The target is tRNA pseudouridine synthase A from Bacillota bacterium, possibly one domain of it: MLQGRQGKNPDEGAQGHGQRLADPGWLCRNNGGVGMAGNLIGNTALILEYDGAAYAGWQYQINADTVQQQVERACQRLFGVAVSVRGASRTDAGVHARGQVAAIVLPRPFPQEKLPSALNWHLPQDIRVKTTFSVPGNFNPVTWAAGKIYNYYIFQRRQALAIGDKYCWHIPRELDMAAMNSASRFCLGTHDFASFQAAGSSVVDTQRTLRHFFCRRRGNLIIITCIGDGFLYNMVRILVGTLVEVGLGKLPPDMMQSIVSACHRPAAGPTAPARGLFLERVLYRPSLDSYRLL
The binder is a minibinder of 79 residues, and its starting sequence is the first template: MFSFLDDLLGIDWDLAEKLINFFDENGIQVYKVQDLFENDEDGEKLSALFSSIADFLKEKYGLSLSEDEVRDQLKDNFV

The predicted pose of the binder on its target:
């Protein structure tokens, strides 16, 4: 029997792959590789930027290369011991981030101002620690998050892109921006978002809160912003794919209300490509900047 | 990696986060702000909004932005 204890017990967004080298925390926070000294000065938050194209997402998966795995390897190389890395958000395969937040427990004191460069020395070039914060020892990057901000980038023009195509969804036809913004309003608030959950998730609670969902345009670039408390598997990409169907005139805008109410994945549009999606920021109250002087 | 895209789009995420806090605390939806930029011919409702945001930023974060600076940040991040 494989790692059956990892199956469906926790709501950790099981991807159906199996187990990591170290068991993911089924319980509370753990530091699964903290060194000999349990008296570390405190937890550390990492602000991460990554190009997701080469990765099978954030979350550790057996037989896959993931961002979490690379950050844990960099920590092991720097500190000489295993360090568990906990991310605020599980980004899908191929999804990018400009502001992923991860938490570690430093296994020994380390100069805060040098930590980003030290970790970056051991990271692939497509993963960067932008900065770090010394946070309270009970900091939980998931449960303390006040929200998450995603942007989706569409480049709308007839001809395909030669430059930047890896970071947007090229759409050759005109999109009706007013229709898309009208449709997005029906998604605001707390709903059962099961229509926007991809198959293969073991997550049972599909209720989420979407606080902001809107589109804006800068020339050929269309930017779709989604701010919520948490997101289901592929949720933002399915929301975007559905909005594009509205923008193309394939769905009337008020059909979005029925799609949300259906709680049924086939009611929604196709899943937008991962390459256009960026985790821009994880929100905290107080903001992480308030800790940089601790 | 793509931090320069933020600069090209005029996005200041530290300030954008504070503006989102203002919206959430006051029950303001971004689409209402977008509607004001499109439909407030006299600019009275927009000016009141900019003044409220400027006061909020000063009181809560110690930031002193003019109404013009608030206008530009709202346009760049949300409109």
């Amino acid at each position: 029997m494989l790692q059956g204890r990892q199956g469906k017990n926790p709501d950790e967004g099981a991807q159906g792959h199996g187990q990591r080298l170290a068991d993911p925390g089924w319980l509370c926070r753990n530091n699964g590789g903290v060194g000999m000294a349990g008296n570390l000065i405190g937890n550390t938050a990492l602000i991460l930027e990554y190009d997701g194209a080469a990765y099978a997402g954030w979350q550790y998966q057996i037989n896959a290369d993931t961002v979490q795995q690379q950050v844990e390897r960099a920590c092991q190389r720097l500190f000489g011991v295993a360090v568990s890395v906990r991310g605020a958000s599980r980004t899908d395969a191929g999804v990018h981030a400009r502001g992923q937040v991860a938490a570690i427990v430093l296994p020994r004191p380390f100069p805060q101002e040098k930590l980003p460069s030290a970790l970056n020395w051991h990271l692939p070039q497509d993963i960067r620690v932008k900065t770090t914060f010394s946070v309270p020892g009970n900091f939980n990057p998931v449960t303390w998050a006040a929200g998450k901000i995603y942007n989706y980038y569409i480049f709308q023009r007839r001809q395909a892109l030669a430059i930047g195509d890896k970071y947007c969804w090229h759409i050759p036809r005109e999109l009706d921006m007013a229709a898309m913004n009208s449709a997005s309003r029906f998604c605001l608030g707390t709903h059962d978002f099961a229509s926007f959950q991809a198959a293969g998730s073991s997550v049972v609670d599909t209720q989420r809160t979407l606080r902001h969902f809107f589109c804006r345009r800068r020339g050929n670039l269309i930017i779709i912003t989604c701010i919520g408390d948490g997101f289901l598997y592929n949720m933002v990409r399915i929301l975007v794919g559905t909005l594009v169907e509205v923008g193309l005139g394939k769905l009337p805008p008020d059909m979005m209300q029925s799609i949300v109410s259906a709680c049924h994945r086939p009611a929604a549009g196709p899943t937008a490509p991962a390459r256009g999606l960026f985790l821009e920021r994880v929100l905290y109250r107080p903001s992480l900047d308030s800790y940089r002087l601790l | 990696m793509f931090s320069f895209l933020d600069d090209l789009l005029g996005i200041d995420w530290d300030l954008a986060e504070k503006l989102i806090n203002f919206f959430d605390e006051n029950g303001i939806q971004v689409y209402k702000v977008q509607d004001l930029f499109e439909n407030d011919e006299d600019g009275e409702k927009l000016s009141a909004l900019f003044s409220s945001i400027a006061d909020f930023l000063k009181e809560k974060y110690g930031l002193s932005l003019s109404e013009d600076e608030v206008r530009d940040q709202l346009k760049d991040n949300f409109v």
Every structure and every outcome described here is computed, judged from the predicted binding interface and not measured in a laboratory.

The first mutant combines F2→V in the N-terminal loop, L9→M in helix 1, and Y31→D plus Q34→V in helix 3. It is predicted to bind worse than the template, which stays unchanged. In the template, F2 lies against the target's Y167 and F278, and L9 against its L221 and I223; V2 and M9 hold no steady contact. D31 keeps the target's L188 but loses R185, while V34 gains F214. The whole binder also shifts, and D6 loses its salt bridge with the target's R98. The smaller V2 probably fills less space than phenylalanine, but the four substitutions cannot be separated.

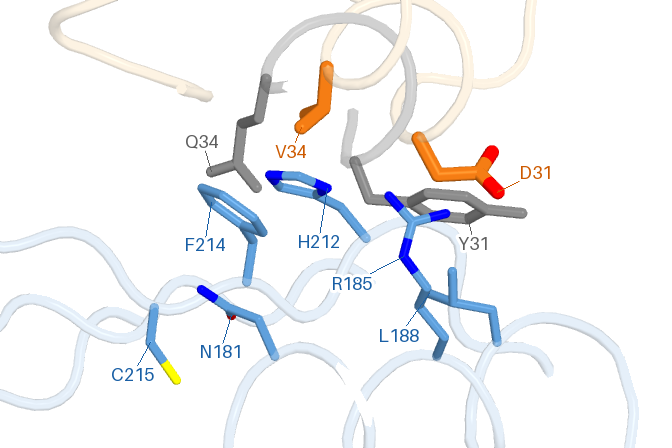
Y31→D and Q34→V near the target's R185, L188 and F214, with the old side chains in gray, the new ones in orange and the target's residues in blue. Only one of the repeated predictions is pictured each time, with dashes for its possible hydrogen bonds; the text follows the consensus of the predictions, so the two can differ.

Next come E17→P in helix 2, Q29→I in the loop after it, and V30→T plus D35→L in helix 3. The modelled interaction becomes far weaker, and the template is kept. P17 still meets the target's L283 but no longer R281. I29 swaps a hydrogen bond to the backbone of the target's R211 for contact with L188, and T30 gains a hydrogen bond to H212. L35 loses the salt bridge that D35 makes with the target's R185, and the unchanged D24 loses its salt bridge with R285. Lost charge pairing is a likely contributor, though no single substitution can be blamed.

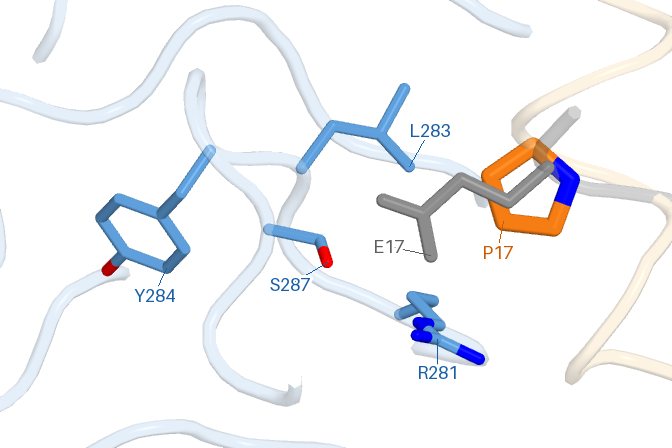
E17→P in helix 2, beside the target's R281 and L283.

Another mutant pairs D14→M in helix 2 with I28→R in the following loop. A large loss in affinity is predicted, so the template does not change. In the template, D14 forms a salt bridge with the target's R281, although the target's acidic D289 is also close, and I28 has only slight contact with H212. The mutant's placement on the target is too uncertain for its new contacts to be read. Methionine cannot replace the negative charge facing R281, which may matter here, but the effect of R28 is not isolated.

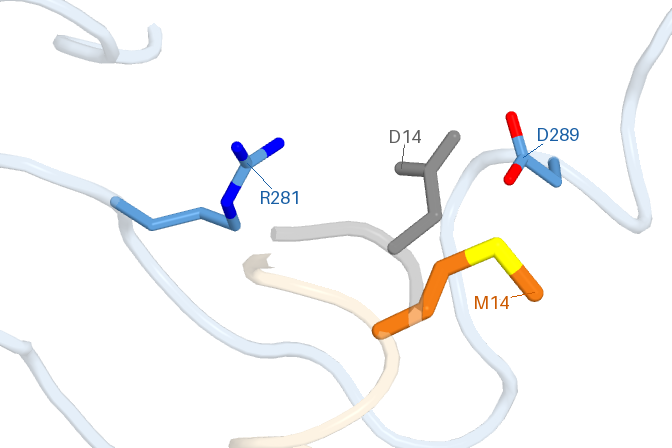
D14→M in helix 2, near the target's R281 and D289.

Q29→S, in the loop between helices 2 and 3, is tested alone. The mutant is expected to bind less well, and Q29 stays in the template. The glutamine side chain hydrogen-bonds to the backbone of the target's R211; S29 makes no steady contact. Elsewhere, L9 loses the target's L221. Serine is also polar but shorter, so it probably cannot reach as far.

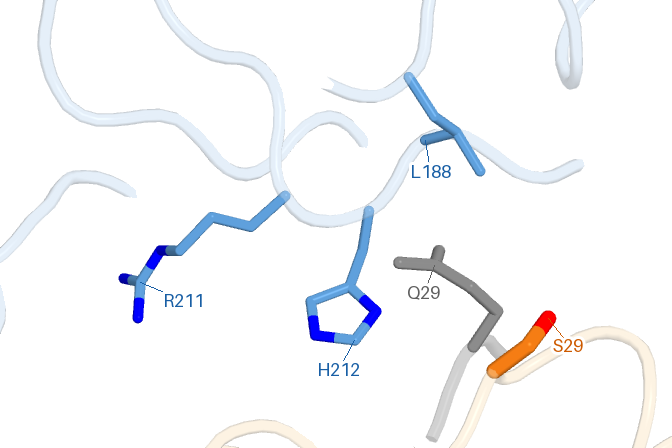
Q29→S in the loop before helix 3, near the target's L188, R211 and H212.

Y31→H, in helix 3, is also a single substitution. It brings a predicted gain in affinity, and H31 enters the template. Y31 rests against the target's R185 and L188. H31 gives up L188 but keeps R185, adds contact with N181 and F214, and hydrogen-bonds to S184 and to the backbone of N181 and F213. The gain comes even though Q29 loses its hydrogen bond to the backbone of R211. Histidine is aromatic yet more polar than tyrosine's ring, which plausibly suits a site offering both hydrogen-bonding groups and a phenylalanine.

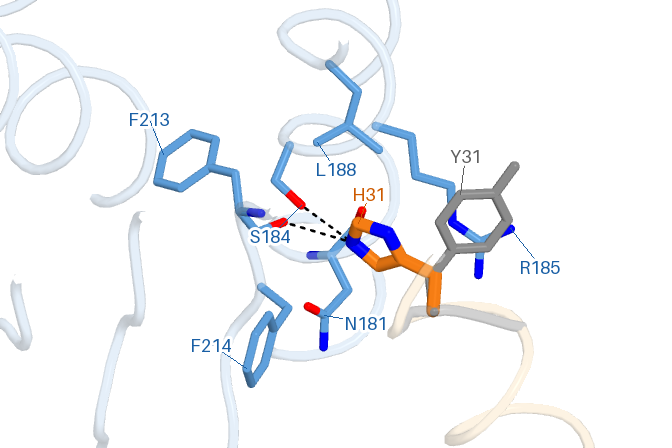
Y31→H in helix 3, among the target's N181, S184, R185, L188, F213 and F214.

The next mutant joins S3→D in helix 1, N21→F in helix 2, and D72→S plus D76→A in helix 5. It is predicted to bind better, and all four substitutions are carried forward. S3 has no steady contact, whereas D3 forms salt bridges with the target's R98 and K130, despite lying near its acidic E49. N21 is also without steady contact in this template; F21 lies against the target's A146, L283 and R285. Position 72 touches nothing steadily before or after, and position 76 only grazes R216 and R218 either way. The new charge pairing and the larger aromatic surface are the likeliest sources of the gain, but their shares are unknown.

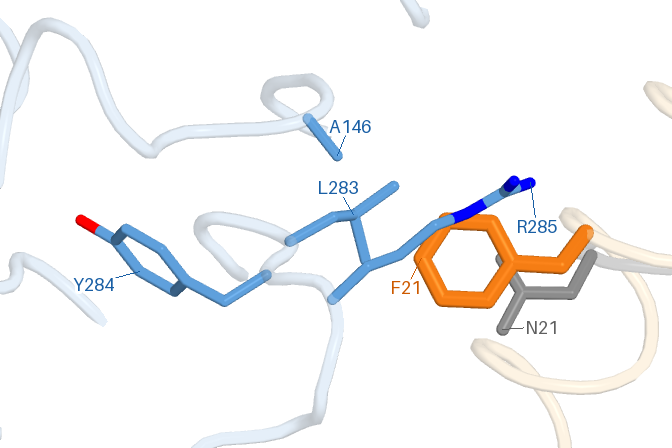
N21→F in helix 2, facing the target's A146, L283 and R285.

E25→D in helix 2 and N77→M in helix 5 are then made together. The modelled interaction gets stronger, and both substitutions join the template. Their listed contacts, however, look the same as before: D25 keeps the salt bridge that E25 makes with the target's R285, and M77 keeps the hydrogen bond from the binder's backbone to R216. Aspartate preserves the negative charge, which explains why the salt bridge can persist, but the contacts do not explain the improvement.

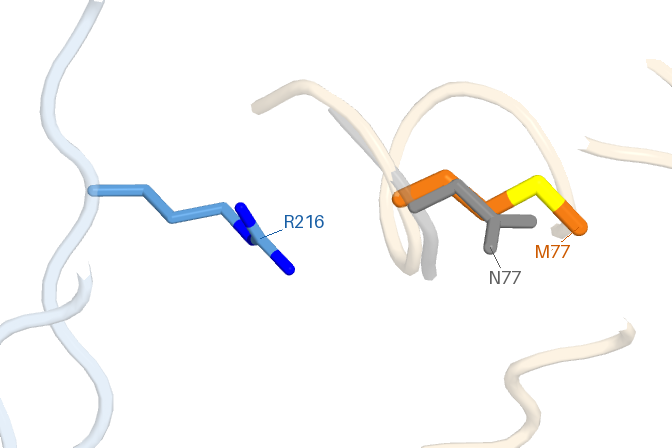
N77→M in helix 5, beside the target's R216.

Q29→D returns to the loop before helix 3, now in the updated template. The predicted affinity is essentially unchanged, and Q29 is retained. In this template Q29 lies against the target's L188. D29 gives up that contact and forms a salt bridge with R185, as expected of an acid near an arginine. At the same time, the backbone of M1 loses its hydrogen bond to the target's Y153, while that of A76 gains one to R216. These gains and losses may roughly cancel.

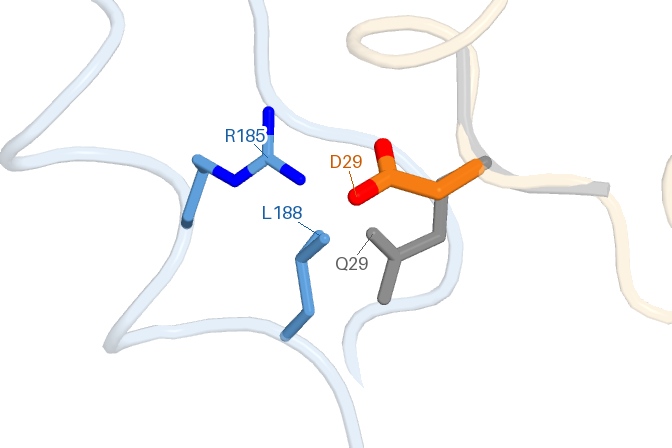
Q29→D in the loop before helix 3, near the target's R185 and L188.

V30→A in helix 3 is combined with E67→D in helix 5. The mutant is expected to have reduced affinity, so the template stands. A30 still touches the target's H212 and F214, and its backbone even gains a hydrogen bond to H212. Position 67 has no steady contact with either acid. Far from the substitutions, M1 loses its contacts with the target's Y153 and Y167. Alanine's smaller side chain probably fills the site less well than valine's, but this mutant alone cannot exclude an effect of D67.

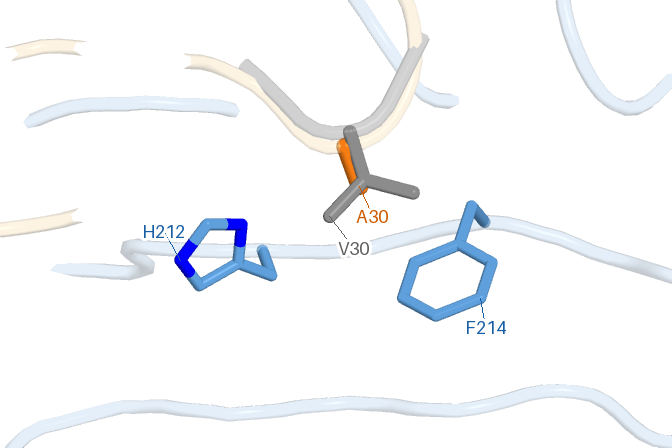
V30→A in helix 3, against the target's H212 and F214.

V30→A is now made alone. It too is predicted to bind worse, and V30 remains. This time A30 keeps F214 but loses H212, and M1 again loses Y153. The hydrogen bond that E17 gains to the backbone of the target's Y284 does not make up the difference. Since the single substitution is enough for a predicted loss, valine's extra bulk appears useful here.

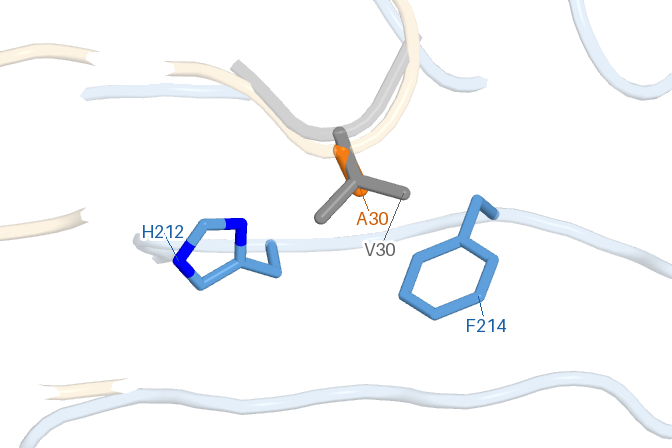
V30→A as a single substitution, with the target's H212 and F214.

A broader mutant brings together W13→P in helix 2, H31→Y in helix 3, S64→D in a loop and M77→L in helix 5. Its modelled interaction is weaker, and the template is kept. W13 lies against the target's I149, E280 and R281, while P13 has only slight contact with R281. Y31 returns to R185 and L188, losing the hydrogen bonds H31 makes. Position 64 is without steady contact throughout, and L77 keeps the backbone hydrogen bond to R216. Losing the large aromatic surface of W13 is a plausible cause, alongside the reversal at position 31, which agrees with the earlier single substitution.

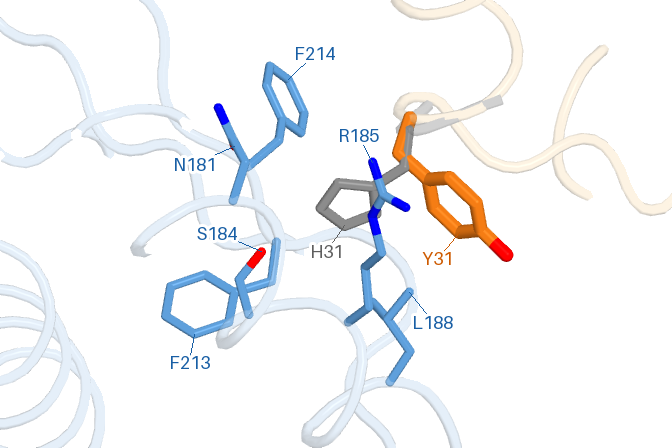
H31→Y in helix 3, near the target's N181, S184, R185, L188, F213 and F214.

Q29→S reappears with A76→D and M77→L in helix 5 and V79→I at the C-terminus. A loss in affinity is predicted, and none of the four is adopted. S29 gives up the target's L188 for slight contact with H212. The backbone at position 76 keeps its hydrogen bond to R218 and adds one to R216, L77 keeps its own to R216, and position 79 hardly changes. The shorter serine is a reasonable suspect, as Q29→S also lowers the predicted affinity by itself in an earlier template.

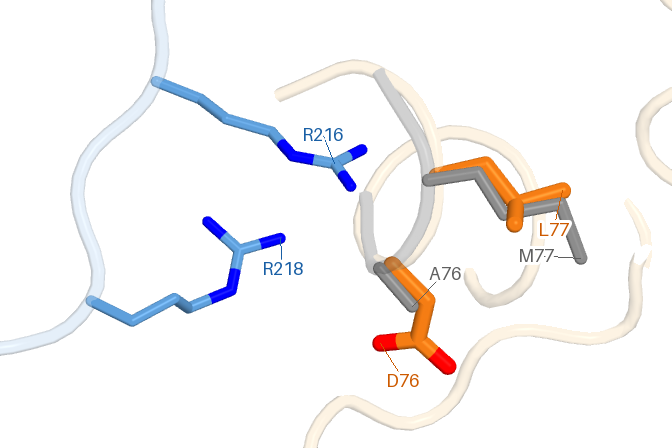
A76→D and M77→L in helix 5, beside the target's R216 and R218.

D6→V in helix 1, I11→T in the loop after it, E17→Q in helix 2 and Q34→S in helix 3 form another mutant. It is predicted to bind far worse, leaving the template as it was. V6 cannot form D6's salt bridge with the target's R98. Q17 still meets L283 but loses both the salt bridge and the contact with R281. S34 loses the hydrogen bond that Q34's side chain makes to the backbone of C215, while position 11 has no steady contact in either version. Removing two negative charges that face arginines probably hurts, although the individual contributions remain unresolved.

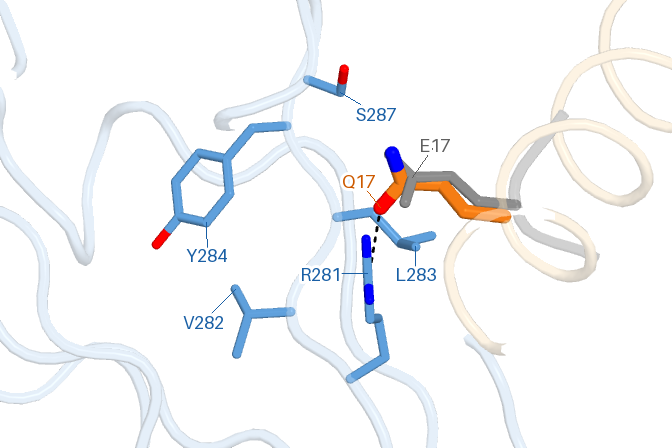
E17→Q in helix 2, near the target's R281 and L283.

The following mutant carries W13→E and I20→E in helix 2, Q34→L in helix 3 and A76→E in helix 5. The predicted loss is large, and the template is unchanged. W13 and I20 normally cover the target's I149, with I20 also reaching I227 and W13 reaching E280 and R281. Q34 hydrogen-bonds to the backbone of C215, and the backbone of A76 to R218. The mutant has no reliable placement, so its own contacts cannot be described. A charged E20 is poorly suited to the greasy I149 and I227, which may be part of the problem.

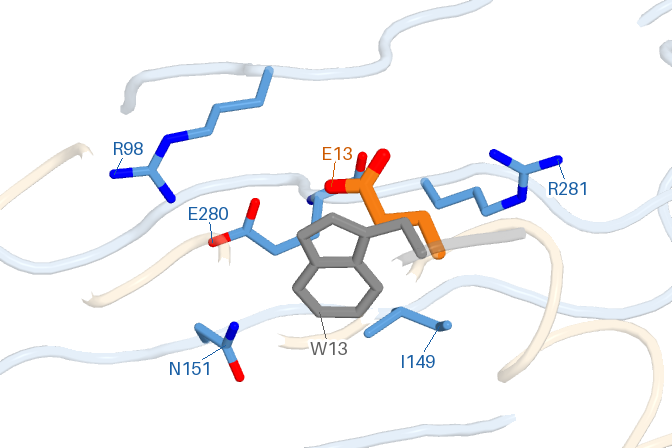
W13→E in helix 2, near the target's I149, E280 and R281.

I20→V and D24→P in helix 2 are combined with Q34→K in helix 3 and F78→Q in helix 5. This mutant, too, is expected to bind far less well, and the template is retained. Here D24 forms a salt bridge with the target's R211 and a hydrogen bond to H212, while F78 lies against F214. The mutant's position on the target is again too uncertain to show what replaces these contacts. Proline lacks the charge that D24 offers R211, a likely cost, but the four effects are not separated.

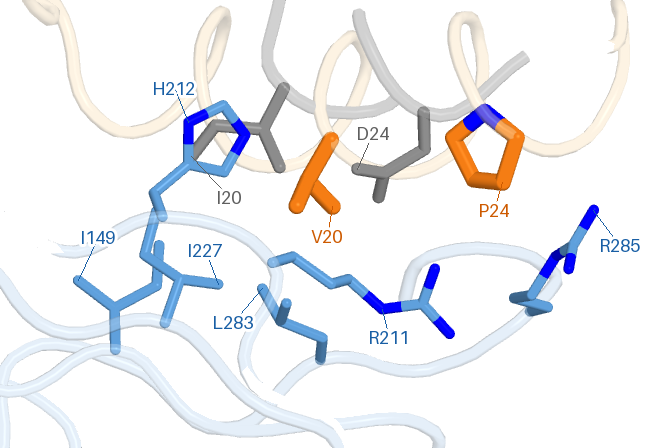
I20→V and D24→P in helix 2, near the target's I149, I227, R211 and H212.

The best design overall is therefore the template with S3→D, N21→F, E25→D, Y31→H, D72→S, D76→A and N77→M, predicted to bind far better than the start: MFDFLDDLLGIDWDLAEKLIFFFDDNGIQVHKVQDLFENDEDGEKLSALFSSIADFLKEKYGLSLSEDEVRSQLKAMFV

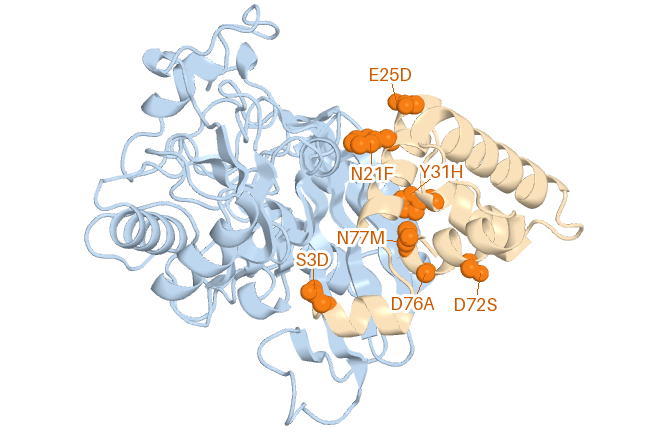
The whole final complex, with the target in pale blue, the binder in pale orange and the side chains that differ from the start as orange spheres.

What the predictions favor is a binder that matches this target's many positive charges while covering the greasy patches between them. Acids at positions 3, 6, 14, 17, 24, 25 and 35 face the target's R98, K130, R281, R211, R285 and R185. Replacing those at 6, 14, 17, 24 or 35 with uncharged residues occurs only in mutants with large predicted losses, always alongside other substitutions, so the pattern is suggestive, not proven. The target's E49, E280 and D289 lie nearby, so an acid should be placed to reach a basic partner.

Between these charges, W13, I20, F21, V30 and F78 supply hydrophobic surface, joined by M1 and F2 at the N-terminus. The clearest evidence is at position 30, where valine is favored over alanine; polar or charged replacements at 20 and 78 look unwise but are untested alone. Position 31 favors histidine over tyrosine. Position 29 accepts glutamine or aspartate about equally, but not the shorter serine. Q34 offers a useful hydrogen bond to the backbone of C215, and all four of its replacements occur in weaker mutants, though never alone. Positions 75 to 77 reach the target through their backbone, so keeping that segment in place probably matters more than its exact side chains.